# Mutating a helical minibinder against a VapC family toxin

This site poses a mixed chemical problem: a binder must cover exposed phenylalanine, leucine and isoleucine side chains while accommodating the lysines, arginines and polar backbone around them. The target was a type II toxin-antitoxin system VapC family toxin from Oligoflexus sp., and the binder was a 73-residue minibinder. All structures and binding outcomes here are predictions, with no experimental measurements behind them.

Target: MAYLVDSCILSGLFKRGESGRTCQQWLKEHPDIFTSVVVLYEIESGLRRAGMMNALAALDKFIKIAPLRVLDVTREIASIAAAKRSETLQKGITLHAQDLLIGATAAHHSLKIVTDNVKDFNYWGEVVNPYSHV

Starting binder: SLKARKAFARREIKRLSADRSELKRLLKAVQKKMAAAGEIDEDDDAYETALEGMIEYISVMMKRNQEIVDMPN

Co-folded model of the target and the binder:
């Protein structure tokens, strides 16, 4: 089974407490994972905004040593995201551009999305929520 | 081939072991800094948390590669 993890799951690397432990445990159980350049953009921008430069260095080390596949947003993925945006807008649903690009990346590569924000991604199909069986 | 998979897994174990040793050094350094500081710096706390998680993650990956090395022929 192949997975694409979103920002809330990877951000768990930096968190103490139950929510951080749940994400960390899930990642240990599934070491062969994918993510998106958009996910990394979200995490890095948040760390920079908070002035957390050591945490950012740790993220960079994790990307280099883990068998984590970081997927680009290609022209094909952008088109998939644009089509989904049109479809959901006709249903009165407004999704953030970042979520559309992440979801389109997962759809293009036939990956299951791993997220705590099920409602933001379930328009692409079944999602995995590490908290759903706690 | 299985021989090629085992050879790759052995190289990965060596690489991951070196990475884990470096992370353990960094963890000790930040823990010493935090103990001396008297109050928690949020960046150092996040860094320590991440280093601990990465060390555990690497240990899992080393175990998985060792399982490949140990596969019967």
């Amino acid at each position: 089974m192949a997975y694409l993890v979103d920002s809330c799951i990877l951000s768990g690397l930096f968190k103490r407490g139950e929510s951080g432990r749940t994400c960390q445990q899930w990642l240990k159980e599934h070491p062969d994972i994918f993510t998106s350049v958009v996910v990394l953009y979200e995490i890095e921008s948040g760390l920079r905004r908070a002035g957390m430069m050591n945490a950012l260095a740790a993220l960079d080390k994790f990307i280099k040593i883990a068998p984590l596949r970081v997927l680009d947003v290609t022209r094909e993925i952008a088109s998939i995201a644009a089509a989904k945006r049109s479809e959901t807008l006709q249903k009165g649903i407004t999704l953030h551009a970042q979520d559309l690009l992440i979801g389109a990346t997962a759809a293009h590569h036939s990956l299951k999305i791993v997220t705590d924000n099920v409602k933001d991604f379930n328009y692409w199909g079944e999602v995995v929520n590490p908290y759903s069986h706690v | 081939s299985l021989k090629a998979r085992k050879a790759f897994a052995r190289r990965e174990i060596k690489r991951l072991s070196a990475d884990r040793s470096e992370l353990k050094r960094l963890l000790k350094a930040v823990q010493k800094k935090m103990a001396a500081a008297g109050e928690i710096d949020e960046d150092d706390d996040a860094y320590e948390t991440a280093l601990e998680g990465m060390i555990e993650y690497i240990s899992v990956m080393m175990k998985r590669n060792q399982e490949i090395v140990d596969m019967p022929n």

The starting design was the first baseline, and each round mutated the best binder so far. It met the target mainly through helix 2, with helix 1 alongside target Lys61 and Ile65.

## Round 1: Glu43 and Pro44

With glutamate in place of Asp43 and proline in place of Asp44, the predicted grip on the target was far looser. Both aspartates sat early in helix 2. Asp43 had hydrogen-bonded to the backbone of target Met53, Asn54 and Ala55, and Asp44 to target Asn54. The variant could not be placed reliably, but a longer acid and a rigid proline may have disrupted this network.

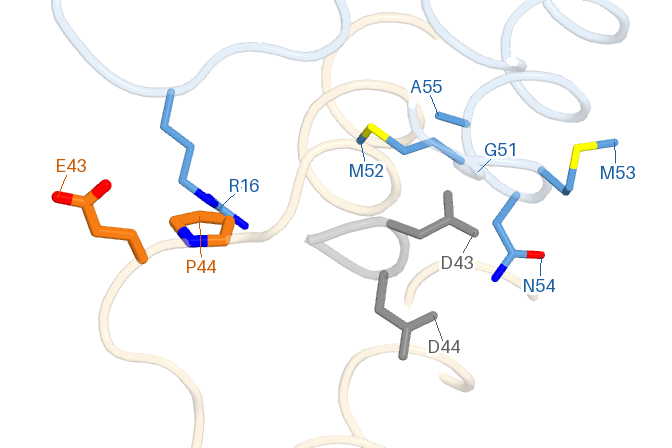
Glu43 and Pro44 overlaid on the baseline pose near target Met53, Asn54 and Ala55, with old side chains gray, new ones orange and target residues blue. Each close-up shows one of several predicted models, with close polar atoms joined by dashes; a bond that most other predictions lack is treated as absent in the text.

## Round 2: Glu47 and Val49

With glutamate in place of Tyr47 and valine in place of Thr49, the design was predicted to be an inferior binder. Glu47 still touched target Asn54 but lost the ring's contact with target Ala58. Val49 kept threonine's packing on target residues 14–16 but could not form its hydrogen bond to Arg16. Either loss may have mattered.

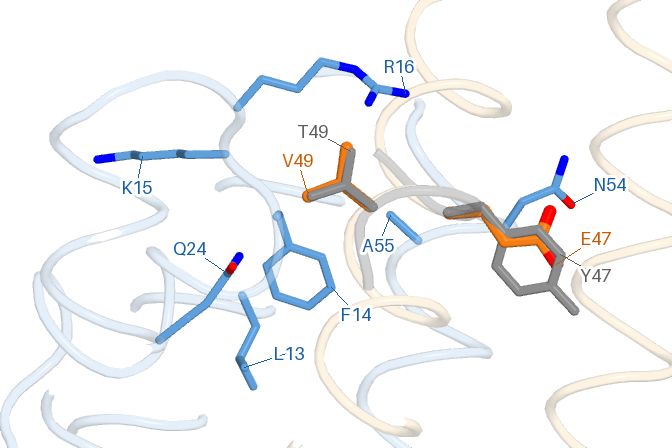
Glu47 and Val49 with target Phe14, Arg16 and Asn54.

## Round 3: Asp15, Lys16 and Gln46

Aspartate in place of Arg15, lysine in place of Leu16 and glutamine in place of Ala46 probably lowered affinity, according to the model. In helix 1, Asp15 lost a faint contact with target Lys64 and Ile65, while Lys16 gained a hydrogen bond to Ile65's backbone. Gln46 reached target Met52 as well as Phe14, and binder Met61 left target Pro31. These mixed changes identified no single cause.

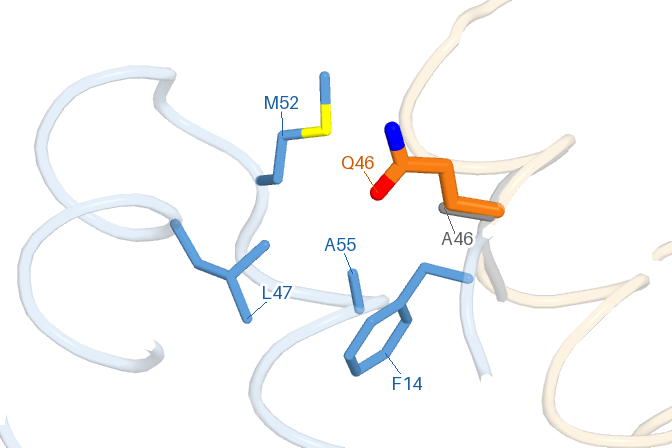
Gln46 beside target Phe14 and Met52.

## Round 4: His45, Val46 and Phe57

Given histidine in place of Asp45, valine in place of Ala46 and phenylalanine in place of Tyr57, binding was expected to fall far short of the baseline. His45 lost the salt bridge to target Arg16, and Phe57 lacked the hydroxyl that had bonded to target Pro31's backbone. Val46 added packing on target Met52 and Ala55, and Phe57 on target Leu27, but this apparently did not compensate.

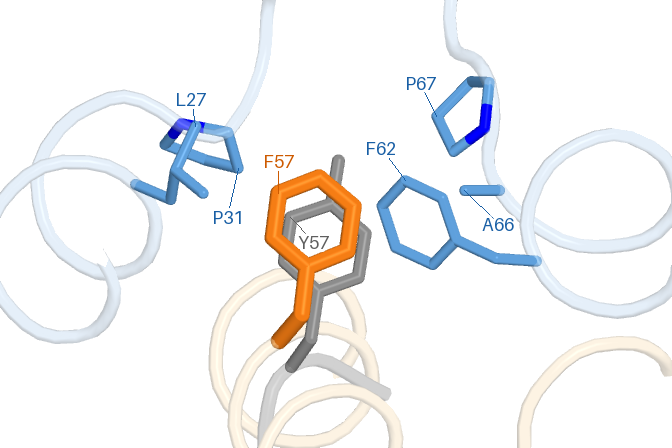
Phe57 among target Leu27, Pro31, Phe62 and Pro67.

## Round 5: Asp26 and Met47

Aspartate in place of Leu26 and methionine in place of Tyr47 loosened the predicted grip. Asp26 exchanged packing on target Lys61 for a salt bridge, which may be worth little when exposed to water. Met47, like Glu47, touched target Asn54 but not Ala58. This suggested a role for the tyrosine ring, although neither round isolated it.

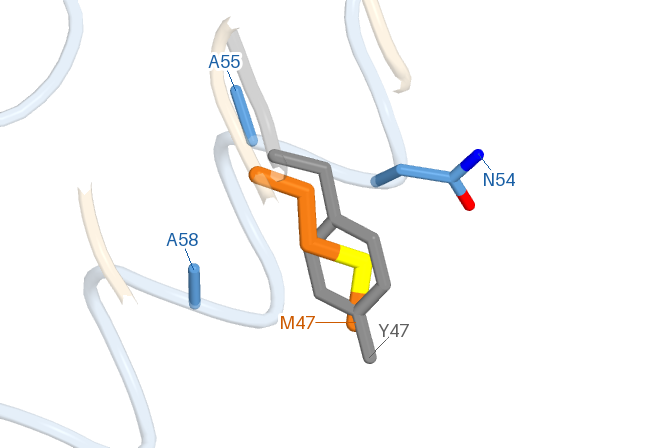
Met47 near target Asn54 and Ala58.

## Round 6: Glu19

With glutamate in place of Asp19, the design was predicted to be a superior binder and became the baseline. Both residues packed against target Ile65 from helix 1, and binder Tyr57 lost its packing on target Pro31, so the contacts did not explain the gain. Glutamate's greater helix propensity, or its longer reach toward nearby target lysines, may have helped.

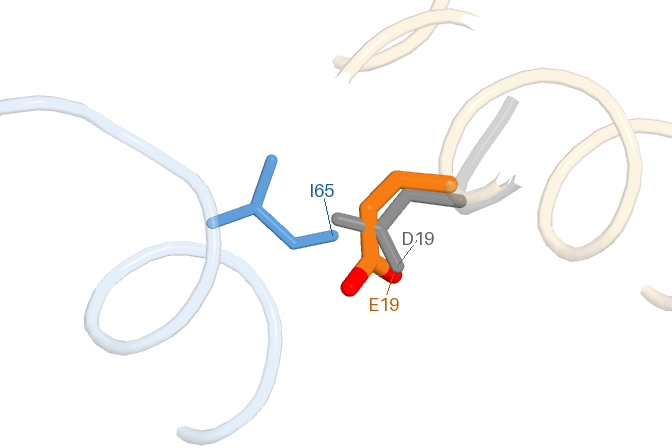
Glu19 against target Ile65.

## Round 7: Tyr33, Asn43 and Tyr60

In the model, tyrosine in place of Lys33, asparagine in place of Asp43 and tyrosine in place of Val60 probably lowered affinity sharply. Position 33 made no lasting contact either way, and Tyr60 packed on target Lys28, which valine had only grazed. Asn43 kept all three backbone hydrogen bonds, though binder Asp45 lost packing on target Arg16. The contacts explained little. One possibility is that the start of the target's helix at Met53, with its partial positive charge, prefers an anion.

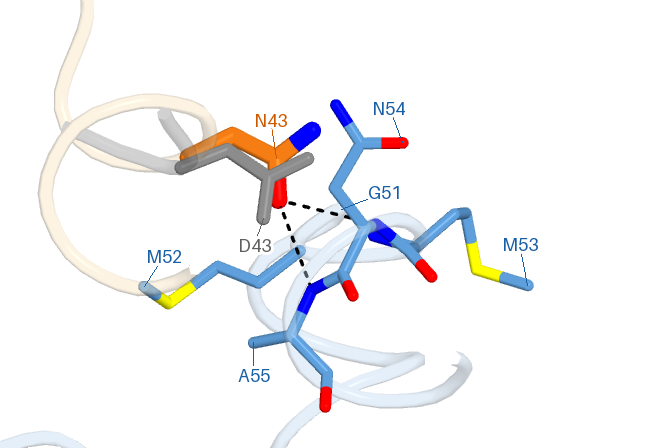
Asn43 beside target Met53, Asn54 and Ala55.

## Round 8: Met46

Given methionine in place of Ala46, the variant was expected to roughly equal the baseline, and it was not retained. Methionine packed against target Phe14, Met52 and Ala55, which alanine had only brushed. Ordering a flexible side chain may have offset the extra burial.

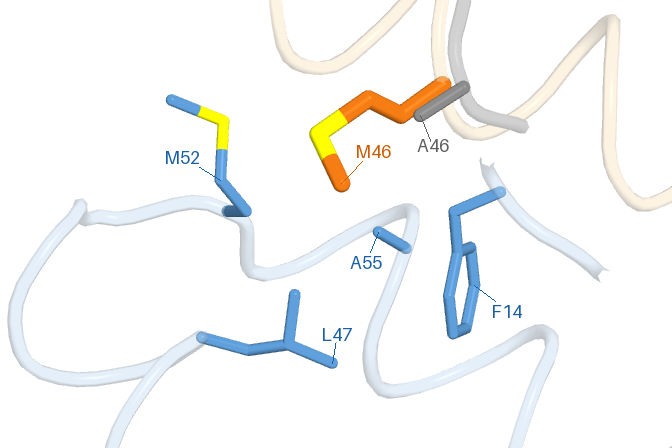
Met46 among target Phe14, Met52 and Ala55.

## Round 9: Val61

With valine in place of Met61, the predicted grip was hardly tighter or looser, and the baseline stood. This residue, late in helix 2, shifted from target Pro31 to Pro67, while binder Tyr57 regained Pro31. One nonpolar contact apparently stood in for another.

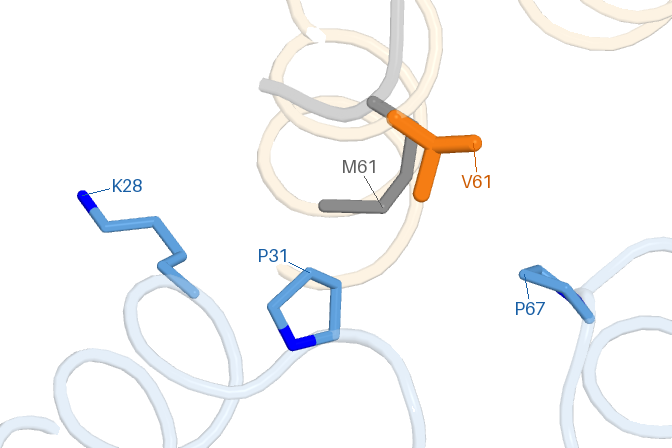
Val61 near target Pro31 and Pro67.

## Round 10: Glu44

With glutamate in place of Asp44, the design was predicted to be a roughly equivalent binder and was set aside. The longer acid lost its hydrogen bond to target Asn54, but binder Asp43 gained one to that residue, possibly compensating.

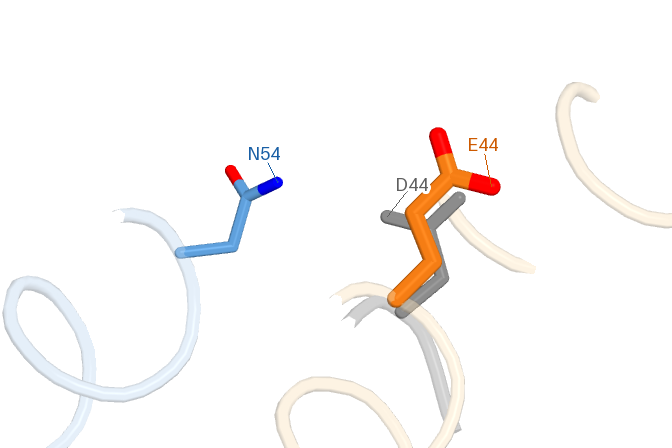
Glu44 near target Asn54.

## Round 11: Gly60

Glycine in place of Val60 probably left modelled affinity about the same, and valine was kept. It had only skimmed target Lys28, so removing its side chain gave up little interface.

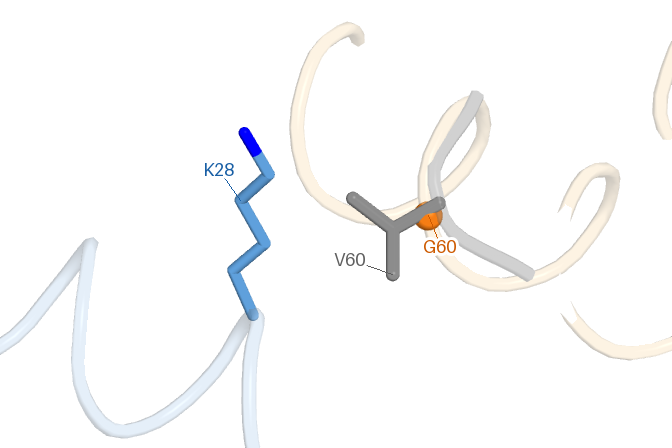
Gly60 near target Lys28.

## Round 12: Tyr49 and Leu54

Given tyrosine in place of Thr49 and leucine in place of Met54, the variant was expected to surpass the baseline, and both mutations were carried forward. Tyr49 gave up threonine's hydrogen bond to target Arg16 but extended its packing from target residues 14–16 to Leu13 and Gln24. Leu54 kept target Phe62 and released Lys61. Binder Asp45 gained a backbone hydrogen bond to target Arg16, while binder Ala50 lost one to target Leu13. The ring's wider coverage was a plausible cause, though it was not separated from the leucine's effect.

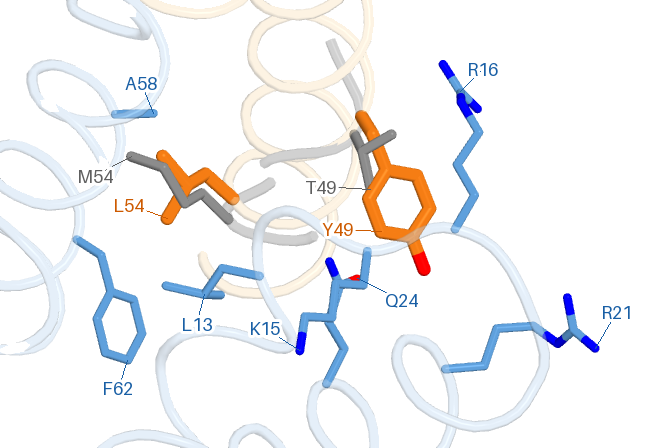
Tyr49 and Leu54 with target Leu13, Arg16, Gln24 and Phe62.

## Round 13: Ser43, Asp60 and Trp64

With serine in place of Asp43, aspartate in place of Val60 and tryptophan in place of Arg64, the predicted grip was much looser. Ser43 touched only target Met52, losing all three backbone hydrogen bonds. Trp64 lost arginine's bond to target Lys28's backbone and its packing on Pro31. New salt bridges, including Asp60 to target Lys28, apparently could not replace these anchors at both ends of the binding face.

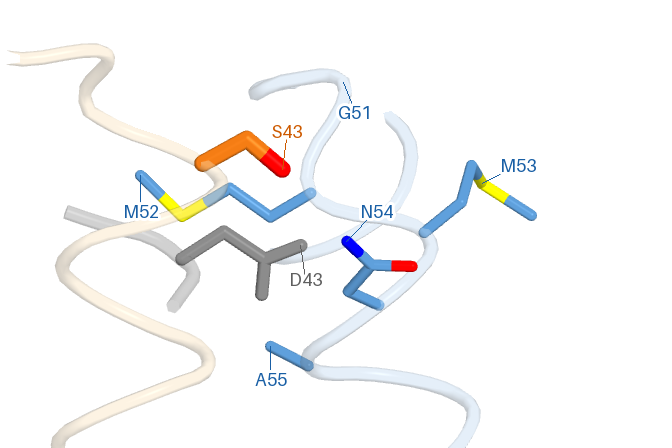
Ser43 near target Met52, Met53, Asn54 and Ala55.

## Round 14: Trp49

With tryptophan in place of Tyr49, the design was predicted to be an inferior binder. The larger ring reached target Gly20 and Arg21 and hydrogen-bonded to Lys15's backbone, but lost Leu13. Binder Asp45 also lost its backbone bond to target Arg16. This single mutation suggested that fit mattered more here than size.

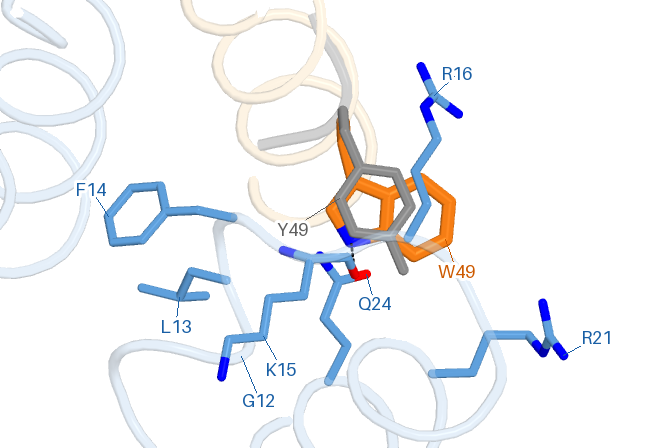
Trp49 among target Leu13, Lys15, Arg16, Arg21 and Gln24.

## Round 15: Asn43, Val49 and Met54

Asparagine in place of Asp43, valine in place of Tyr49 and methionine in place of Leu54 probably caused a large drop in modelled affinity. Asn43 lost the bond to target Ala55, Val49 reached neither target Leu13 nor Gln24, and binder Asp45 lost its packing and backbone bond with target Arg16. Met54 added target Ala58 and Lys61, seemingly too little to offset these losses.

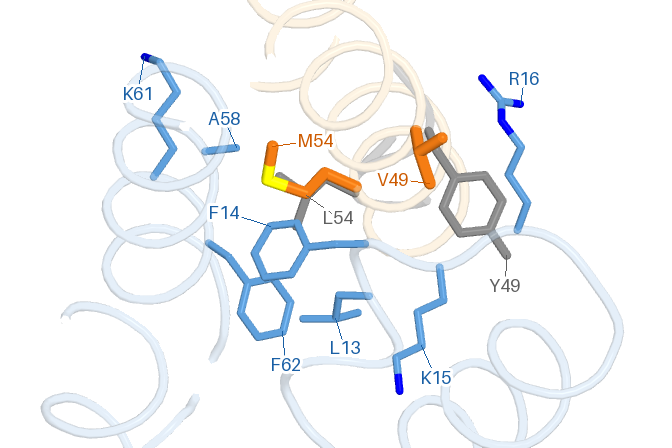
Val49 and Met54 with target Phe14, Arg16, Ala58 and Phe62.

## Round 16: Val40, Phe53 and Ala58

Given valine in place of Ile40, phenylalanine in place of Gly53 and alanine in place of Ile58, the variant was expected to outperform the baseline, and all three were kept. Glycine had scarcely touched target Gln24, whereas Phe53 packed against target Leu13, Gln24, Leu27, Lys28 and Phe62. Loop position 40 stayed off the interface. Binder Ala58 gave up target Ile65, which binder Leu23 picked up. Binder Arg15 gained a hydrogen bond to target Lys64's backbone, and binder Glu19 a salt bridge to target Lys61. Filling a largely nonpolar gap was the likeliest benefit, although Phe53 was not tested alone.

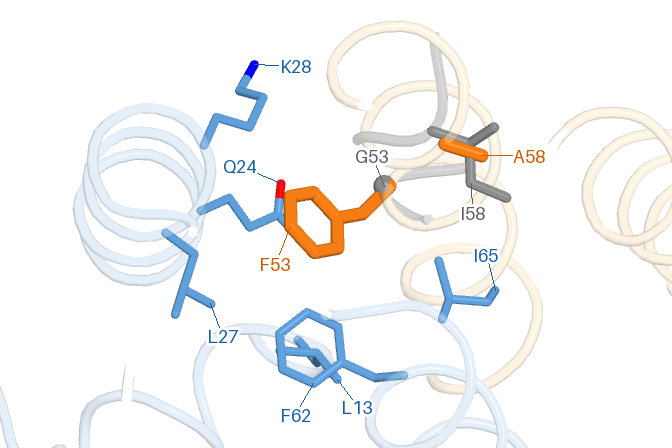
Phe53 and Ala58 with target Leu13, Leu27, Phe62 and Ile65.

## The final design

The round 16 variant was the best overall, with a confidently modelled interface and far better predicted binding than the start. It carried Glu19, Val40, Tyr49, Phe53, Leu54 and Ala58.

Final binder: SLKARKAFARREIKRLSAERSELKRLLKAVQKKMAAAGEVDEDDDAYEYALEFLIEYASVMMKRNQEIVDMPN

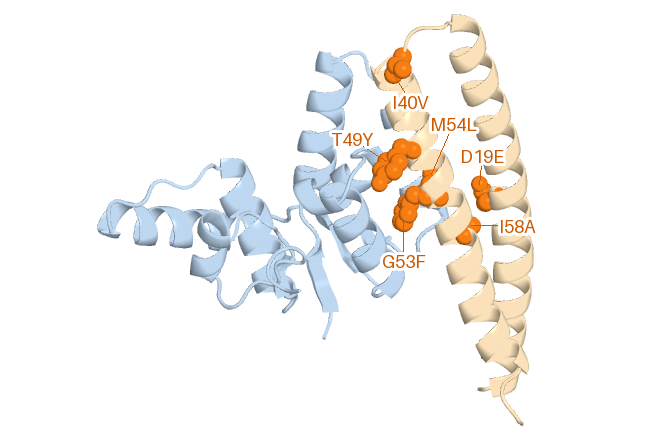
The final complex, with the target pale blue, the binder pale orange and side chains differing from the start as orange spheres.

## What the predictions favor

The predictions favored a nonpolar center on helix 2: tyrosine at binder position 49 over target Leu13 and residues 14–16, phenylalanine at 53 against target Leu13, Leu27 and Phe62, and leucine at 54 on target Phe62. Tyrosines at binder positions 47 and 57 flanked this center.

Around it, the preferred binder kept Asp43 on the backbone of target residues 53–55, Asp45 and Glu48 at target Arg16, and Glu56 and Arg64 at target Lys28. On helix 1, glutamate was favored over aspartate at 19. Positions 44, 46, 60 and 61 tolerated the single mutations tried.

The predictions argued against tryptophan at 49 and against replacing Asp43, since every variant lacking it fared far worse, though always with other mutations present. Removing Tyr47's ring or Asp45's charge was also suspect, and added contacts alone did not ensure better predicted binding.